Student: The target is the bacterial transcriptional regulator MraZ: MASFKGKETFSLDNKGRVSLPAKMRKSIPELAENTFVVTRGLDKCIFAYPINEWEEKHKKSLEELNQYDAQNRQFLRRMLECSEDVTLDSQQRITLPKDLLDWAGIESKVTIVGILDHIEFWDPATYDEYMNSCDESFESIASKVMVKPENVSTKE

The starting design is an 85-residue minibinder: GREFSKEELREVFAEVEEEAVKKYPEKIARRIASNLLEWIIWTGYPEGAAKIYLHMGKSAYSPEEYEVAEDIAERALERLRKLAS

Predicted starting complex, target first:
């Protein structure tokens, strides 16, 4: 099972290629054959999963959604249209699809972050803003979570 | 209602975001509301988008961020269901 860690910032070349950090490359499962599924992240970033682990984790969730509902099937089609299998080249570079670069707002530099089961690709300024939003306050979030009722009570 | 225009979705999320910033740190609430809105616009299917968003969020978000995402999704879906009825 992959365990990606670390953070580095690199330049993209003019074809959207970037080298992965050496420590992350060493964490790629052999079964993935240096191939990632790249897709939209939850934030304005790109997620990359080793392909063997993407199939294990996300295929099950998609199969659970895909039972017998035409809307679920259409949703899957749209999600998969923005997903792509990308194999590292002989120079250990990953090619990030243009549509995903546009989604993430990535231009000439990319911050690459390991998050245990996947790798994330971010525009550096967007990543800094994301991290600053976390600075706004773990204590403030914890205070609100710790003192409120056992259920979220502000549904109105 | 059966399909929502981008404007309808933005209006719903503006209301949900306003509620969320009263309860959660403003930057986190606004970021997650904006991201989930983009996912719903992208897919055109609010229920499915929210479900997958939260599924991916269990590993990608901290527990605290996940709670914000769950609350925002619940509030937005409830409002959208009312508009569809």
């Amino acid at each position: 099972m992959a365990s990606f860690k670390g953070k580095e910032t690199f330049s993209l070349d003019n074809k959207g290629r970037v080298s992965l950090p050496a420590k992350m490359r060493k964490s790629i499962p052999e079964l993935a054959e240096n191939t990632f599924v790249v897709t939209r992240g939850l934030d304005k970033c790109i997620f990359a999963y080793p392909i063997n682990e993407w199939e294990e984790k996300h295929k099950k969730s998609l199969e659970e959604l895909n039972q017998y509902d035409a809307q679920n099937r259409q949703f899957l089609r749209r999600m998969l249209e923005c997903s792509e299998d990308v194999t590292l080249d002989s120079q250990q570079r990953i090619t990030l699809p243009k549509d995903l670069l546009d989604w993430a707002g990535i231009e000439s530099k990319v911050t690459i972050v390991g998050i245990l089961d996947h790798i994330e690709f971010w525009d550096p300024a967007t990543y800094d803003e994301y991290m600053n939003s976390c600075d706004e306050s773990f204590e403030s979030i914890a205070s609100k979570v710790m003192v409120k009722p056992e259920n979220v009570s502000t549904k109105e | 209602g059966r399909e929502f225009s981008k404007e309808e979705l933005r209006e719903v999320f503006a209301e949900v975001e306003e509620e969320a910033v009263k309860k959660y740190p403003e930057k986190i609430a606004r970021r997650i509301a904006s991201n989930l809105l983009e996912w719903i616009i992208w897919t055109g299917y609010p229920e499915g988008a929210a479900k997958i968003y939260l599924h991916m969020g269990k590993s990608a978000y901290s527990p605290e961020e996940y709670e914000v995402a769950e609350d925002i999704a619940e509030r937005a879906l409830e409002r959208l269901r009312k508009l569809a009825s």

How does it sit on the target?

Tutor: Mainly through helices 2 and 3. Binder Arg31 and Asn35 bond to target Asp43, while binder Trp39, Tyr53, Met56 and Tyr61 gather around the neighbouring target loop residue Leu42. Binder Trp42, Thr43 and Ile52 cover a helical patch containing target Phe75 and Met79. All structures and binding outcomes here are computed, with no experiment behind them. Each step is compared with the parent, the best design so far.

Student: Does Glu19Tyr + Pro25Ile + Glu67Trp gain or lose affinity?

Tutor: Neither; predicted affinity is conserved, so the parent stays. Loop residue Pro25 only grazes target Ser137, whereas isoleucine lies against target Ser137, Ser140, Ile141 and Met146. Trp67 reaches target Lys148, and position 19 remains off the interface. Extra contact need not bring a benefit.

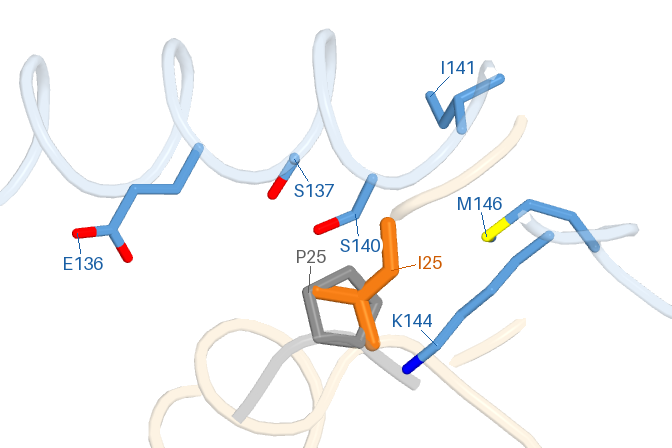
Pro25Ile near target Ser137, Ile141 and Met146, with the old side chain gray, the new one orange and target residues blue. These views use one predicted model apiece and draw its polar contacts as dashes; some don't hold up in repeat predictions, and the text doesn't count them.

Student: Would Lys27Gln + His55Ser bind better or worse than the parent?

Tutor: About the same, by prediction, and neither mutation is kept. Gln27 hydrogen-bonds to target Glu136, where lysine rests against Ser133 and Glu136. Binder position 55 switches its hydrogen bond from target Ser61 to His58. These look like even trades.

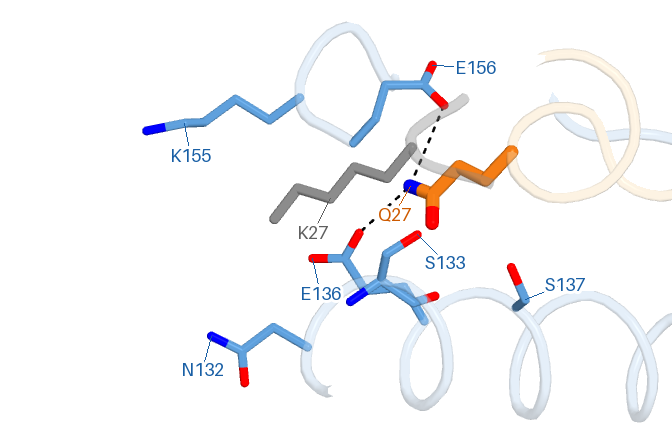
Lys27Gln near target Ser133 and Glu136.

Student: Does Glu38Asp + Tyr45Asn + Glu67Arg hold onto the target as well as before?

Tutor: Yes, and it is predicted to hold even better, making it the new parent. In the binder's loop, Asn45 keeps tyrosine's hydrogen bond to target Asn72 and adds one to the backbone of target Gln71, which binder Gly1 now also engages. A small amide may suit this polar edge. Asp38 retains the salt bridge to target Lys44 but leaves Trp103, and Arg67 makes no lasting contact. The credit belongs to the set.

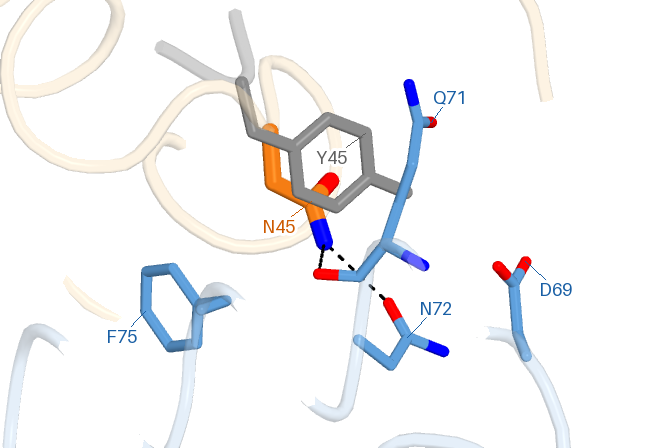
Tyr45Asn beside target Gln71, Asn72 and Phe75.

Student: What happens to binding with Ser59Ile + Ala60Ile?

Tutor: Predicted binding gets weaker. In helix 3, Ile59 cannot make serine's hydrogen bond to target Asp117. Ile60 touches target Leu42 as well as Phe47, but the binder shifts and the bonds from Gly1 and Asn45 to target Gln71 go. The branched side chains may be too bulky here.

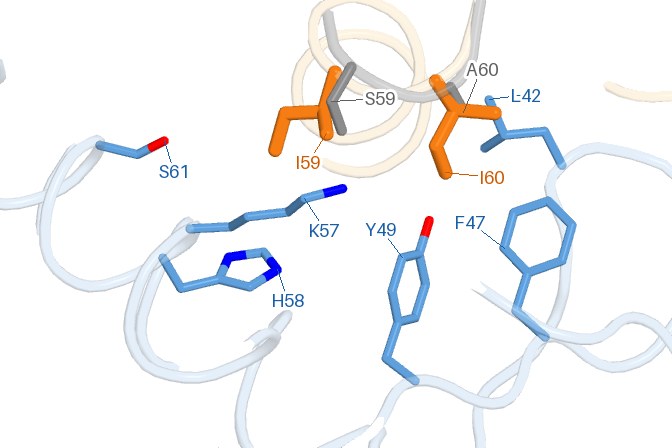
Ser59Ile + Ala60Ile near target Leu42, Phe47 and His58, with the old binder laid onto the new pose.

Student: In which direction does Tyr24Arg + Tyr61Phe push binding?

Tutor: Downward, in the prediction. Loop position 24 has no stable contact either way, and Phe61 meets target Leu42 as tyrosine does. Binder Glu64 leaves target Phe138, yet hydrogen bonds appear elsewhere, so the contacts offer no clear explanation.

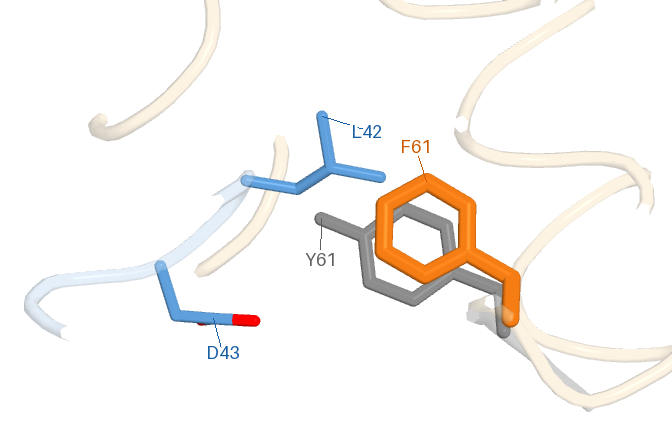
Tyr61Phe beside target Leu42 and Asp43.

Student: Does Lys51Asn + Tyr53Leu + Glu65Phe hurt or help?

Tutor: It hurts predicted binding badly. In the parent, Lys51 forms a salt bridge with target Glu64, Tyr53 leans on target Leu42, and Glu65 skims target Tyr130 and Cys134. The variant cannot be placed reliably on the target, so there are no new contacts to interpret.

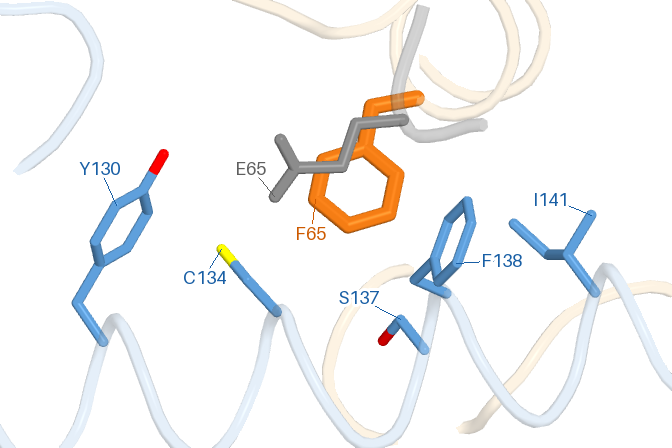
Glu65Phe near target Tyr130, Cys134 and Phe138.

Student: Is affinity gained or lost with Lys23Met + Arg31Lys + Thr43Ser?

Tutor: It is predicted to be lost. In helix 2, Lys31 preserves the salt bridge to target Asp43 and contact with Tyr130, but lacks arginine's hydrogen bond to target Ser133. Arginine's broader head may serve both polar partners better. Ser43 still touches target Phe75, and position 23 stays out of contact.

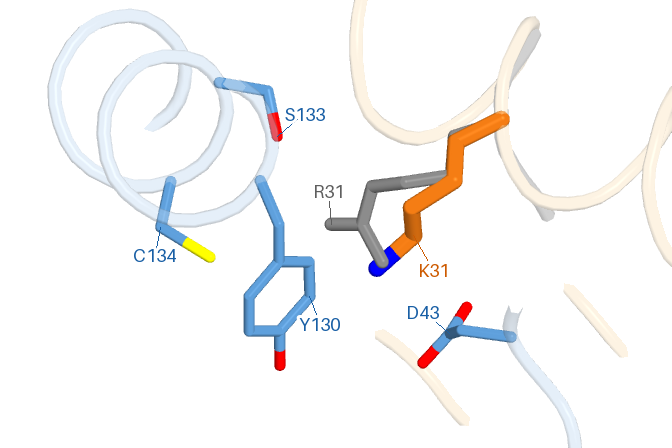
Arg31Lys among target Asp43, Tyr130 and Ser133.

Student: Would Ala49Leu + His55Glu bind better or worse?

Tutor: Worse than the parent, as modelled. Leu49 makes fuller contact with target Phe75. However, His55 in this parent hydrogen-bonds to target His58, Ser61 and the Lys57 backbone, and glutamate keeps only the Ser61 bond. Binder Gly1 and Asn45 also lose their bonds to target Gln71, which may contribute.

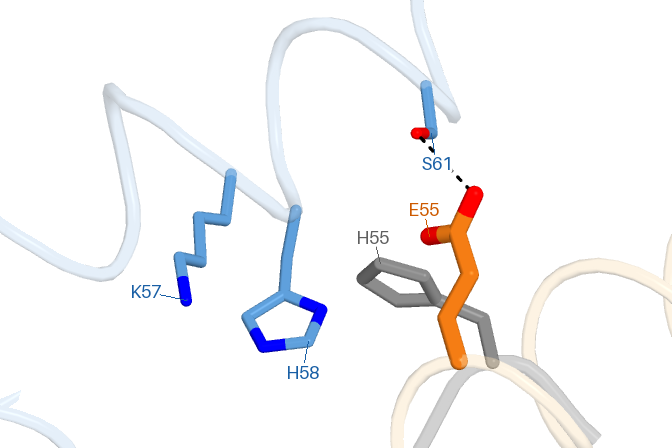
His55Glu beside target Lys57, His58 and Ser61.

Student: Does Thr43Val + Lys51Met hold on as well as the parent?

Tutor: No, it is expected to hold less well. Val43 meets target Phe75 as threonine does, while Met51 exchanges the salt bridge to target Glu64 for nonpolar contact with Leu65. Hydrogen bonds to target Gln71 and Asn72 also disappear, and the new packing apparently cannot compensate.

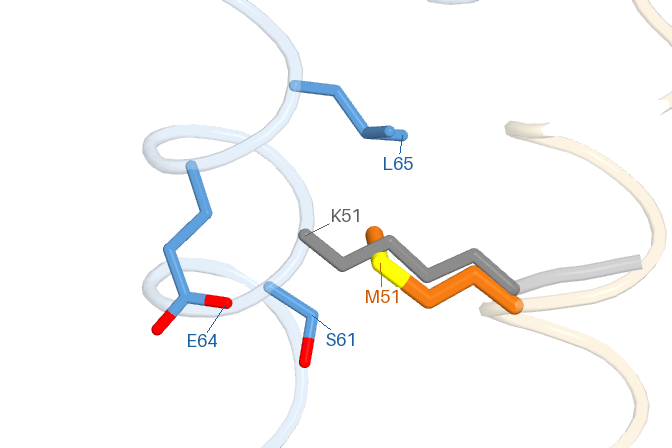
Lys51Met near target Glu64 and Leu65.

Student: What happens if we go with Ile52Phe + His55Ser?

Tutor: Predicted binding improves, and this becomes the parent. In helix 3, Ile52 touches target Ser61, Leu62 and Phe75; phenylalanine spans target Trp54, His58, Leu62, Phe75 and Met79. Ser55 gives up histidine's hydrogen bonds and merely brushes target His58. The ring plausibly fills this largely hydrophobic pocket better, though neither mutation is tested alone.

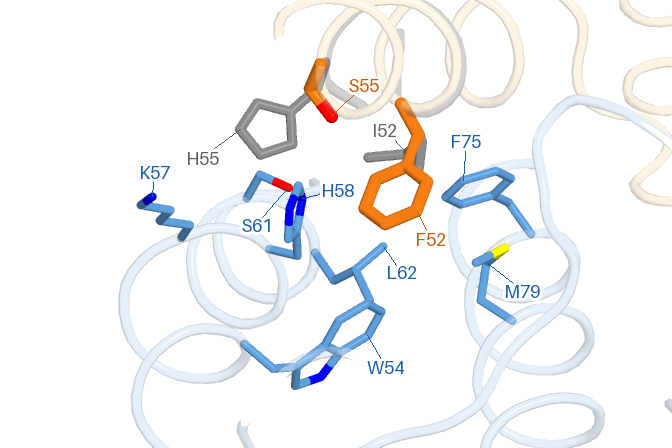
Ile52Phe + His55Ser among target Trp54, His58, Leu62, Phe75 and Met79.

Student: Which way does Ala49Val + Tyr61Arg move binding?

Tutor: Sharply downward, by prediction. Val49 gains contact with target Phe75 and Arg61 still reaches target Leu42, but packing is lost between binder Asn35 and target Asp43, and between binder Phe52 and target His58. A charge may be a poor cover for leucine, or valine may crowd helix 3.

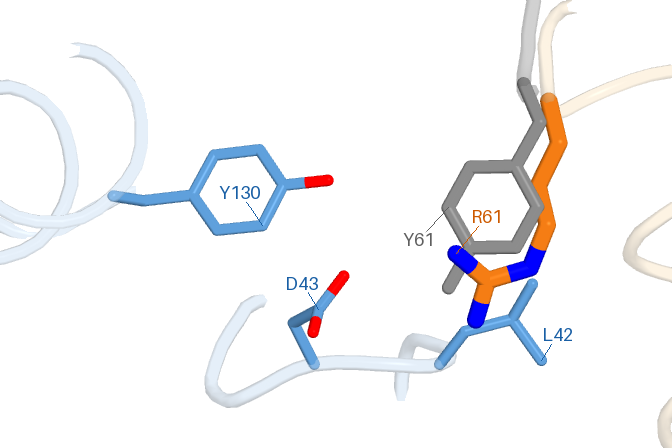
Tyr61Arg near target Leu42, Asp43 and Tyr130.

Student: Does Gly48Ala + Ala50Ser help or hurt?

Tutor: It helps predicted binding, and both mutations are carried forward. Gly48 hardly reaches target Phe75, whereas alanine's methyl group settles against target Leu65 and Phe75. Alanine also generally steadies a helix. Position 50 has no lasting contact before or after, so Ala48 is the likelier contributor, though that is an inference.

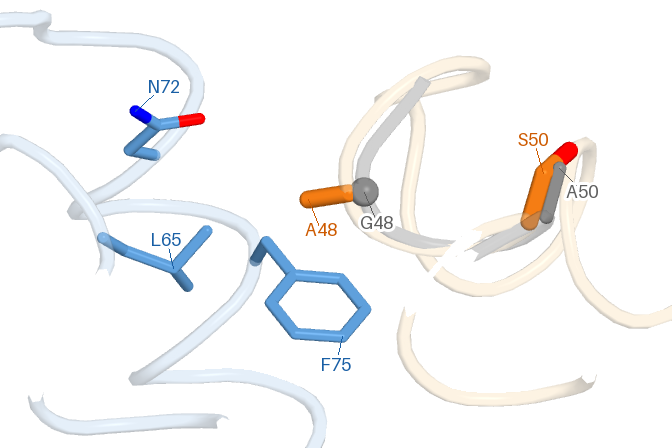
Gly48Ala + Ala50Ser with target Leu65, Asn72 and Phe75.

Student: Does Phe52Val + Ser59Asp gain or lose affinity?

Tutor: It loses a great deal of predicted affinity. Val52 reaches only target Leu62 and Phe75, probably leaving the pocket underfilled. Asp59 gains a salt bridge to target Lys57, but puts a negative charge beside target Asp117, where serine offers a hydrogen bond. Both could be costly.

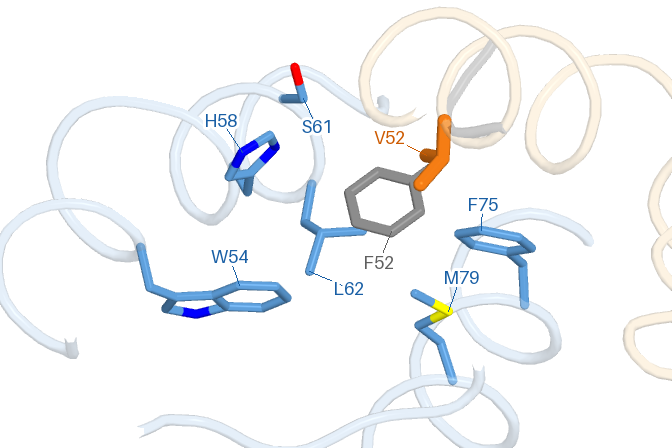
Phe52Val among target Trp54, Leu62, Phe75 and Met79.

Student: Would Asn35Ile + Ala49Tyr bind better or worse than the parent?

Tutor: Far worse, according to the prediction, which finds no trustworthy bound arrangement. The parent's Asn35 hydrogen-bonds to target Asp43 and the Leu42 backbone, which an isoleucine side chain cannot do. Tyrosine may also be too large where Ala49 meets target Phe75.

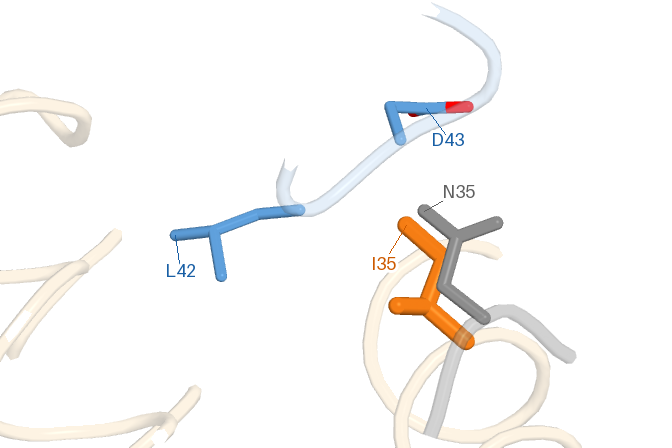
Asn35Ile beside target Leu42 and Asp43.

Student: Does Trp39Phe + Trp42Lys + Ala84Leu hold on as well as before?

Tutor: No, its modelled hold is much weaker. Phe39 keeps contact with target Met79 but lacks tryptophan's ring NH, and the hydrogen bond to the target Gly41 backbone goes. Trp42 lies across target Arg40, Arg78, Met79 and Cys82; lysine instead brings positive charge near target Arg40 and Lys44, probably repelling them. Position 84 stays off the interface.

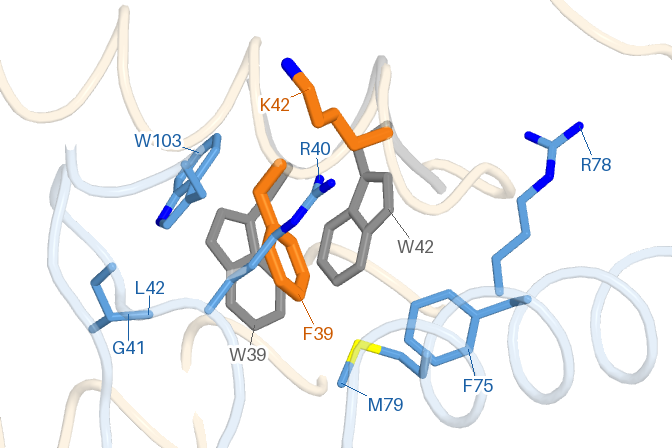
Trp39Phe + Trp42Lys near target Arg40, Gly41, Arg78 and Met79.

Student: What does Lys51Leu + Gly57Asp do to binding?

Tutor: Predicted binding gets much weaker. Lys51 only grazes target Glu64 in this parent, and leucine finds no stable partner. Asp57 presses against target Leu42, which glycine scarcely touches. Forcing a charge against that nonpolar side chain is a plausible cost.

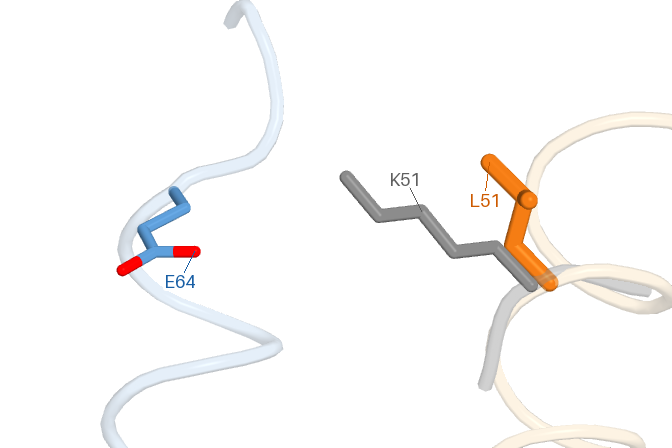
Lys51Leu with target Glu64.

Student: In which direction does Pro25Asp + Met56His push binding?

Tutor: Steeply downward, as computed. His56 gains a hydrogen bond to target Tyr49 and contact with Trp54, but loses methionine's contact with target Phe47. Asp25 loses a faint touch on target Ser137, and hydrogen bonds to target Gln71 and Ser133 vanish elsewhere. Flexible, nonpolar methionine may fit this aromatic patch better than a polar ring.

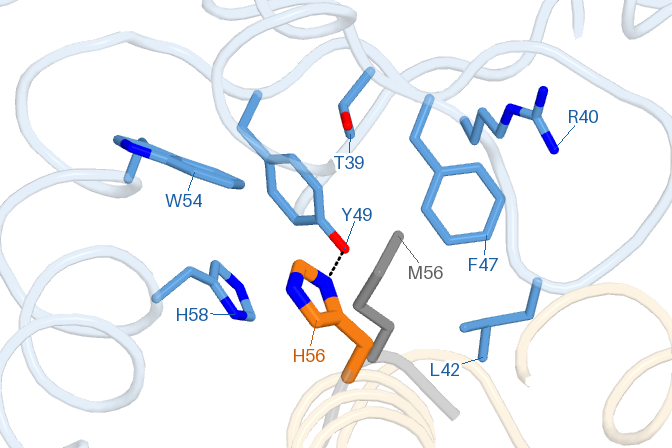
Met56His among target Leu42, Phe47, Tyr49 and Trp54.

Student: Which design comes out best overall?

Tutor: The one carrying Glu38Asp + Tyr45Asn + Gly48Ala + Ala50Ser + Ile52Phe + His55Ser + Glu67Arg. It is predicted to bind far better than the start, with a confidently modelled interface: GREFSKEELREVFAEVEEEAVKKYPEKIARRIASNLLDWIIWTGNPEAASKFYLSMGKSAYSPEEYRVAEDIAERALERLRKLAS

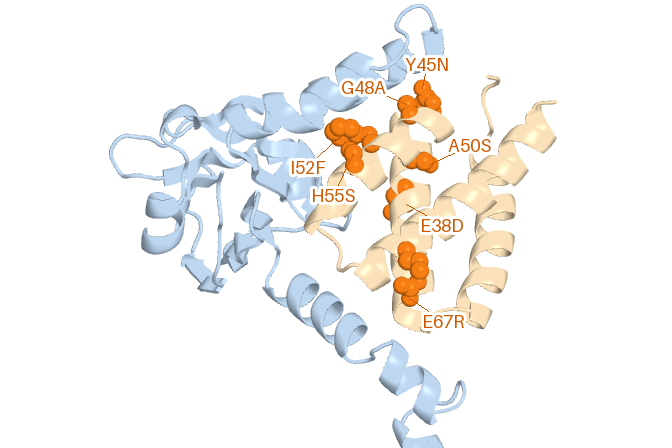
The final complex, with the target pale blue, the binder pale orange and side chains that differ from the start as orange spheres.

Student: So what does MraZ want from a binder?

Tutor: The predictions favor closely fitted nonpolar side chains on helix 3: aromatic Phe52 in the pocket formed by target Trp54, Leu62, Phe75 and Met79, small Ala48 and Ala49 against target Phe75, and flexible Met56 by target Phe47. Binder Tyr53 and Tyr61 cover target Leu42, while helix 2 supplies Trp39 and Trp42 over target Met79.

Around that core, they favor polar partners: binder Arg31 and Asn35 for target Asp43, binder Asn45 for target Gln71 and Asn72, and binder Ser59 for target Asp117. Because the mutations come in groups, each preference is an inference. On that footing, the predictions argue against shrinking binder position 52, enlarging 49, removing those polar partners, or placing charge against target Leu42 or beside a like charge.